Engineer: Which surface does the binder cover on this target, a DUF1653 domain-containing protein?

Analyst: Mainly a group of beta strands and the loops beside them, with aromatic, aliphatic and polar side chains. All structures and binding effects here are computed predictions, with no experimental measurement behind them.

Engineer: The target sequence is MNVLQEDRSMQLQPGLYRHYKGPQYRVFSVARHSETEEEVVFYQALYGDFGMWVRPLSMFLESVEVDGEHVPRFALVEAEPSLFSRT

Our first template, a 90-residue minibinder, is NEGEEEVEEVEVDAETKEFEAKDEDVAIAVRAVVKMALMLVTEPVDVIRIRATRRGKRFTLDVSFYRGGEVVDKFYFKISKEMAEIIAAQ

How do they fit together?

Analyst: The binder's strand 4 runs along target R32 to S34, joined by backbone hydrogen bonds. Its helix 1 lies over target F42 and V54, and helix 2 over target F28.

Engineer: What happens with L40F, F75W and F77M together?

Analyst: The mutant is far less likely to bind, by the model. In the template, binder L40 rests against target V40, F42 and V54, binder F75 against target H33, and binder F77 against target A31 and F42. The mutant has no reliable placement. Larger rings may crowd the interface, but no single mutation can be blamed.

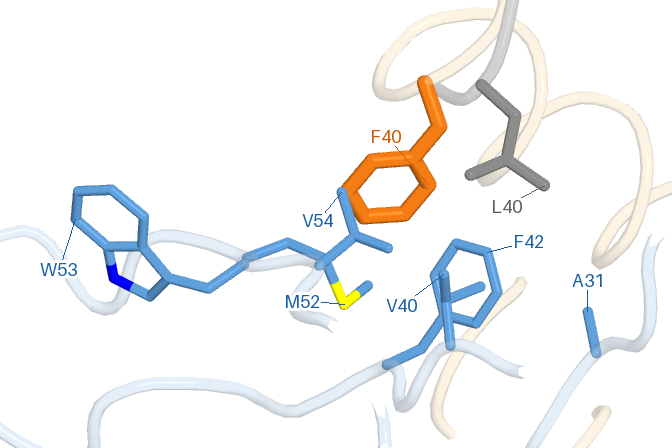
L40F, with the mutant overlaid on the earlier pose near target V40, F42 and V54, shows the old side chain in gray, the new in orange and the target in blue. Dashes in these pictures mark polar contacts in a single prediction; the description keeps to bonds found in a majority of the models.

Engineer: And F75Q, Y76D and E82M?

Analyst: They come out far behind in the prediction. The template's F75 meets target H33, its Y76 pairs backbones with target R32, and its E82 sits near the like-charged target E80. The mutant's position is too uncertain to read contacts from. Losing two aromatics may outweigh any relief of repulsion.

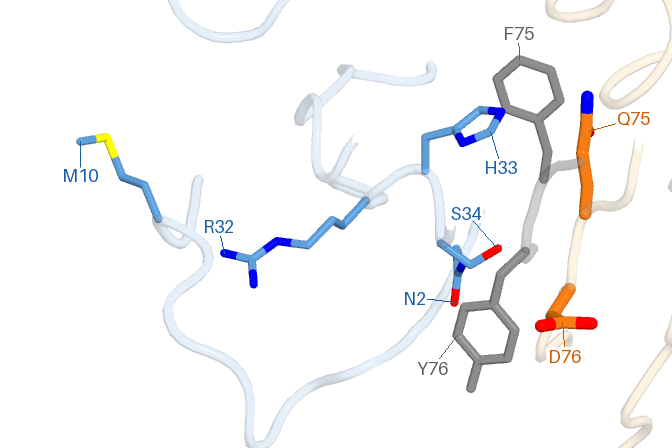
Y76D and F75Q appear with target R32, H33 and S34.

Engineer: What about K57S?

Analyst: The prediction is essentially unchanged, so the template stays. Neither lysine nor serine in this binder loop keeps steady contact with the target.

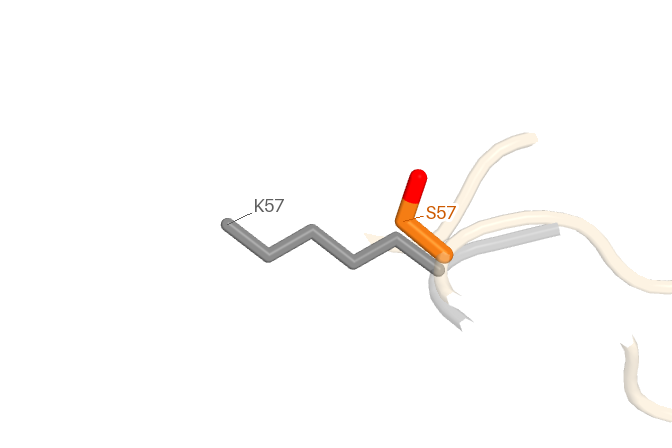
K57S is shown with the old binder overlaid on the new pose and no target residue close enough to draw.

Engineer: Does D73E make a difference?

Analyst: Hardly any in the model, and it is not kept. Both acids on strand 4 hydrogen-bond to target H33. Glutamate loses aspartate's close packing there, apparently at little cost.

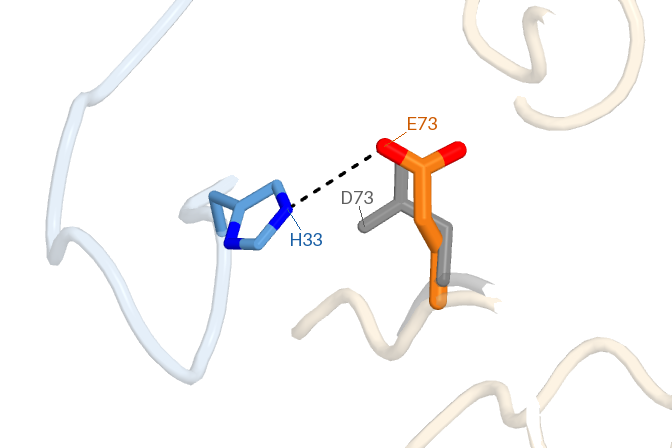
D73E is shown beside target H33.

Engineer: How does I79L fare?

Analyst: It comes out level in the prediction, so isoleucine stays. The binder's I79 only grazes target S29, and leucine grazes target F28 and S29. Such a marginal contact seems to accept either shape.

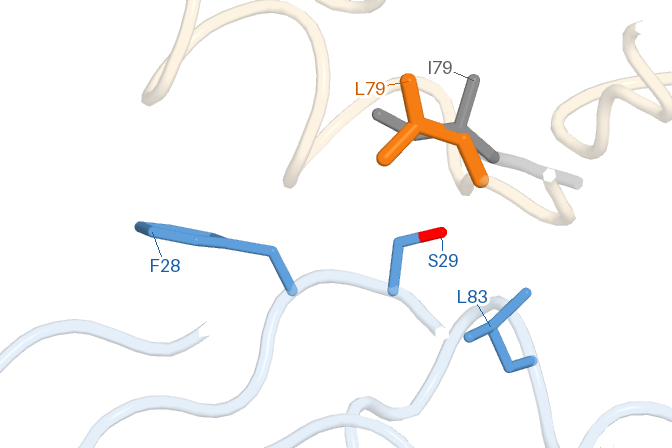
I79L appears with target F28, S29 and L83.

Engineer: And K74G?

Analyst: Predicted binding is about the same, and lysine stays. Glycine loses the side-chain contact with target S34 but preserves the hydrogen bonds to it. Those use the binder's backbone, which probably explains why the side chain is dispensable.

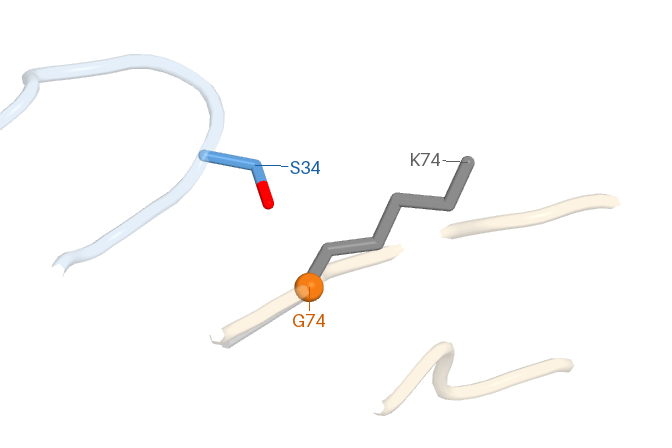
K74G is shown beside target S34.

Engineer: What does M39S do?

Analyst: By the model, it makes the binder much less likely to bind. From helix 1, M39 reaches target F42, M52, W53 and V54. With serine, no dependable complex emerges. A short polar group presumably cannot fill the largely hydrophobic patch that methionine covers.

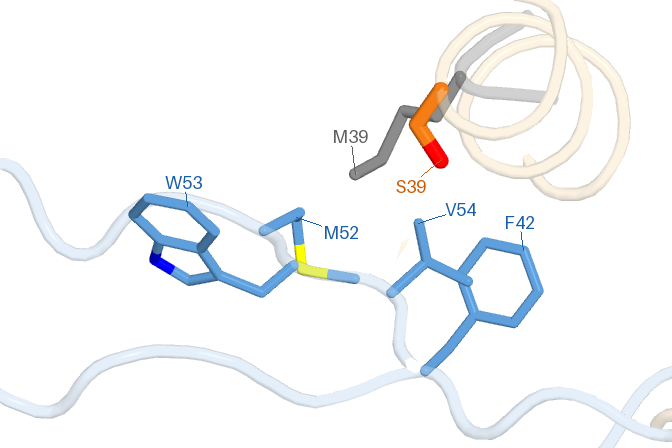
M39S appears with target F42, M52, W53 and V54.

Engineer: How about K78Y?

Analyst: This mutant comes out ahead in the prediction and becomes the template. Like lysine, the binder's tyrosine contacts target M10 and makes a backbone hydrogen bond to target S29. It also pairs its backbone with target V30. Tyrosine favors beta structure, so it may help the strand settle against the target.

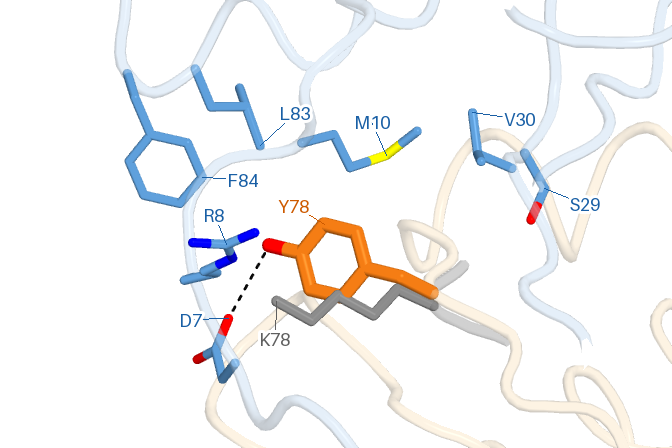
K78Y is shown among target residues including M10, S29 and V30.

Engineer: And F75Y on that template?

Analyst: It is more likely to bind, by the model, and is carried forward. Phenylalanine lay against target H33, while tyrosine covers target R32 as well. A ring with a hydroxyl plausibly suits these polar neighbors. Elsewhere, binder L40 loses contact with target V40, and binder E82 with target E80.

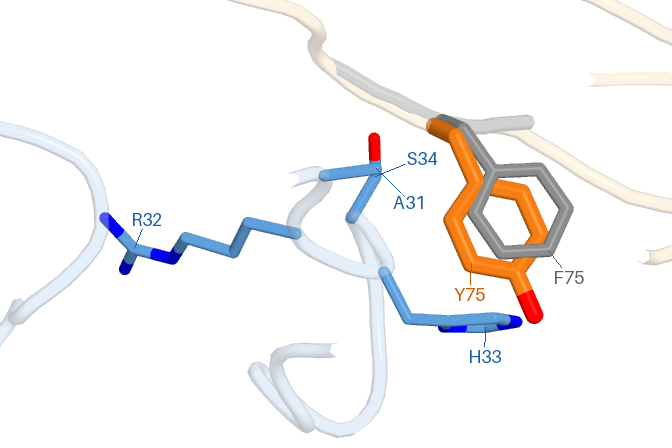
F75Y appears with target A31, R32, H33 and S34.

Engineer: What of D73E, Y76K and F77L together?

Analyst: That combination falls far behind in the prediction. Binder E73 only brushes target H33, without the hydrogen bond. Binder K76 retains backbone pairing with target R32 but brings a like charge near it. Binder L77 keeps target A31 and loses F42. Elsewhere, binder Y75 gains target A31 and binder M36 loses target S29. D73E alone was neutral earlier, so I suspect the lysine or the missing ring, though neither is isolated.

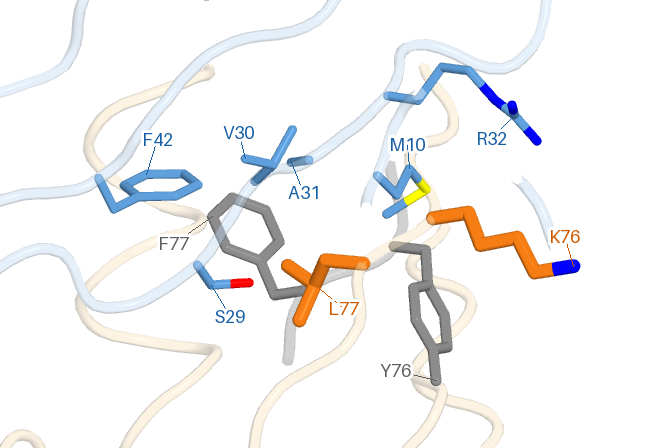
Y76K and F77L are shown with target residues including A31, R32 and F42.

Engineer: What does K57S do on the current template?

Analyst: Again the prediction barely moves, and lysine stays. The binder's loop position has no lasting target contact with either residue.

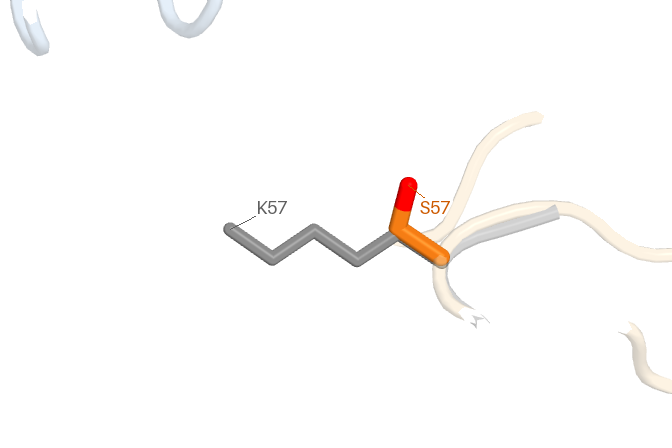
K57S appears with the old binder overlaid on the new pose, with no target residue near enough to draw.

Engineer: And L40Y?

Analyst: The model finds it far less likely to bind. Binder L40 sits against target F42, and with tyrosine the binder cannot be placed with any certainty. The space may be too tight for a ring, which would also fit the earlier mutant containing L40F.

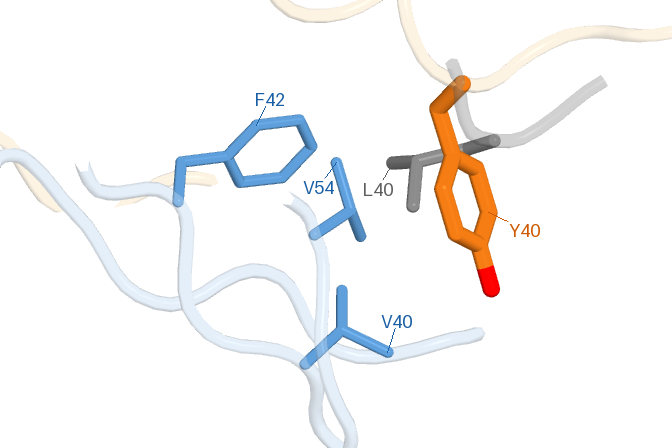
L40Y is shown with target V40, F42 and V54.

Engineer: How do M36F, K74R and I79Y do together?

Analyst: They trail the template by a wide margin in the prediction. On helix 1, binder M36 touched target S29 and F42, whereas phenylalanine meets F28, F42 and M52. Binder R74 keeps backbone pairing with target S34 and leans on it, but loses other hydrogen bonding there. Binder Y79 still touches target S29.

Elsewhere, binder Y78 trades its hydrogen bond to target S29 for one to R32, binder S80 loses its bond to target E80, and binder D73 loses packing with target H33. The added bulk may shift the interface, but the cause cannot be assigned to one mutation.

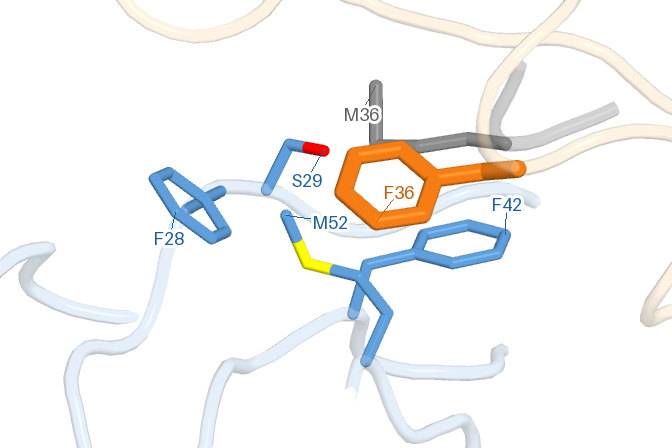
M36F appears with target F28, S29, F42 and M52.

Engineer: What about V45P, Y76E and E82T?

Analyst: The mutant is more likely to bind, by the model, and becomes the template. Binder position 45, in a loop, stays clear of the target. Binder E76 preserves backbone pairing with target R32 and puts an opposite charge nearby. Binder T82 rests against target E80 without the old glutamate's like charge. Binder Y78 also gains target S9, while binder D73 loses packing with target H33.

Better charge matching is plausible but unproven. An earlier mutant with an acid at 76 and a neutral residue at 82, alongside F75Q, fell far behind.

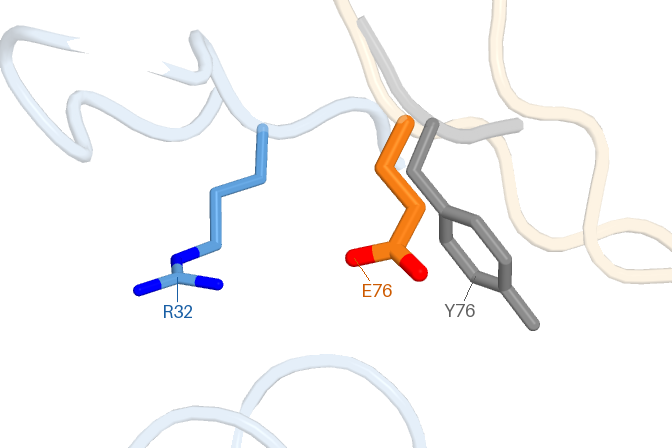
Y76E is shown beside target R32.

Engineer: And L40M, I79L and M83R?

Analyst: They come out far behind in the prediction. In the template, L40 contacts target F42, I79 contacts target S29, and M83 on helix 2 lies among target P14, R26, F28 and E80. The mutant has no trustworthy pose. I79L alone was neutral earlier, which points toward the other two. Arginine might be poorly accommodated beside target F28 and R26, but L40M could also be responsible.

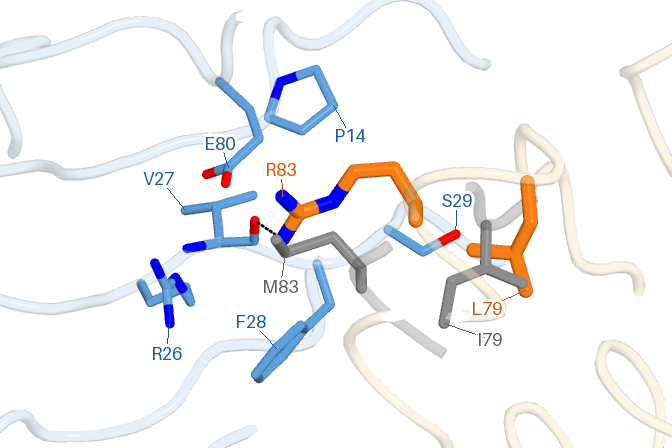
M83R and I79L appear with target residues including R26, F28, S29 and E80.

Engineer: What happens with S80T, E85A and I87V?

Analyst: This mutant moves ahead in the prediction and is adopted as the template. Binder T80 keeps serine's hydrogen bond to target E80 and adds packing, perhaps through its extra methyl. Binder position 85 has no steady target contact before or after. Binder V87 holds target F28 but gives up M52, and binder Y78 gains packing with target V30. Credit belongs to the group.

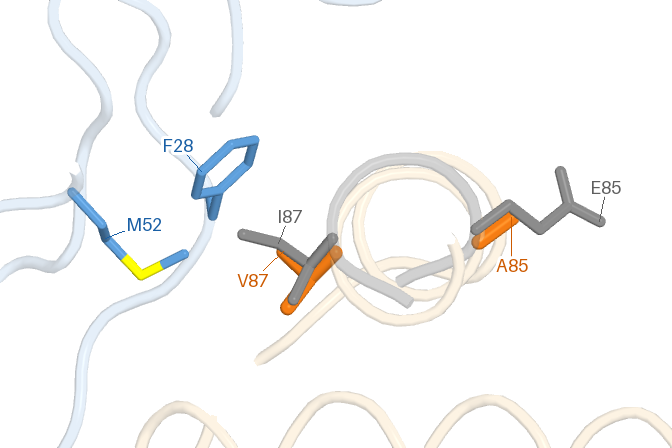
I87V and E85A are shown with target F28 and M52.

Engineer: And Y75E?

Analyst: It is much less likely to bind, by the model. Binder Y75 lies across target R32 and H33, and glutamate leaves the pose unresolved. Although an acid might seem to suit arginine, the ring's broad surface appears to matter more here.

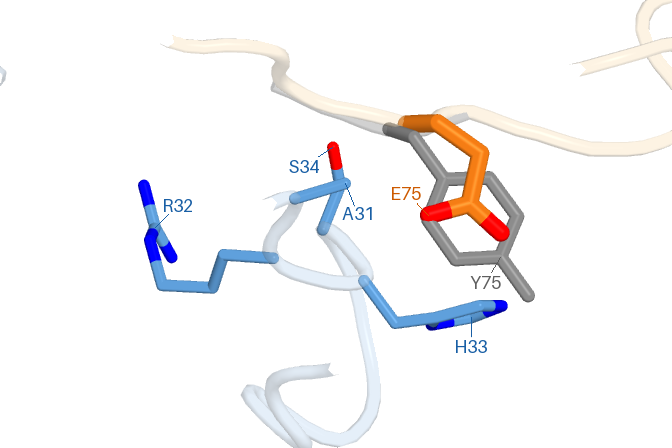
Y75E is shown with the mutant overlaid on the earlier pose, near target R32, H33 and S34.

Engineer: Which design is best overall?

Analyst: The template carrying V45P, F75Y, Y76E, K78Y, S80T, E82T, E85A and I87V. It is far ahead of the start in the prediction, with a confidently modelled interface in which binder E76 forms a salt bridge with target R32.

Its sequence is NEGEEEVEEVEVDAETKEFEAKDEDVAIAVRAVVKMALMLVTEPPDVIRIRATRRGKRFTLDVSFYRGGEVVDKYEFYITKTMAAIVAAQ

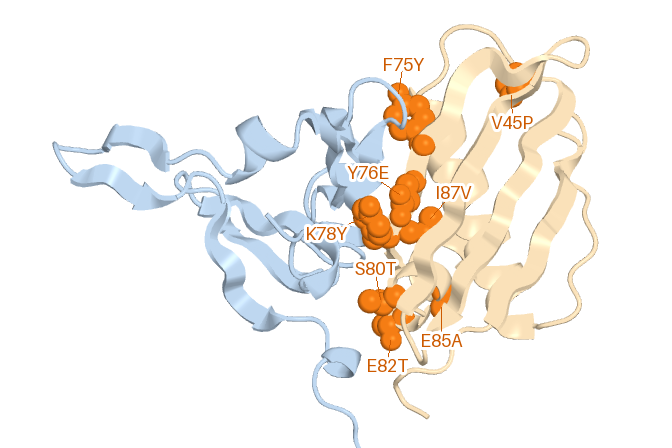
The whole final complex shows the target in pale blue, the binder in pale orange and the side chains changed from the start as orange spheres.

Engineer: So what does this target want from a binder?

Analyst: The predictions favor a strand paired with the backbone of target V30, R32 and S34, flanked by hydrophobic helix contacts. On the binder, M39 and L40 suit the patch around target F42, and tyrosines are favored at 75 and 78. Binder M36 and F77 also cover target F42, while M83, I86 and V87 cover target F28, though their individual worth is untested. Glutamate at binder 76 and threonines at 80 and 82 complement target R32 and E80, with support only from combined mutations.

Binder positions 57, 73, 74 and 79 tolerate the single swaps tried. The predictions argue against a small polar residue at 39, a bulky ring at 40 and an acid replacing the ring at 75. More tentatively, they discourage positive charge at 76 or 83 and losing the ring at 77.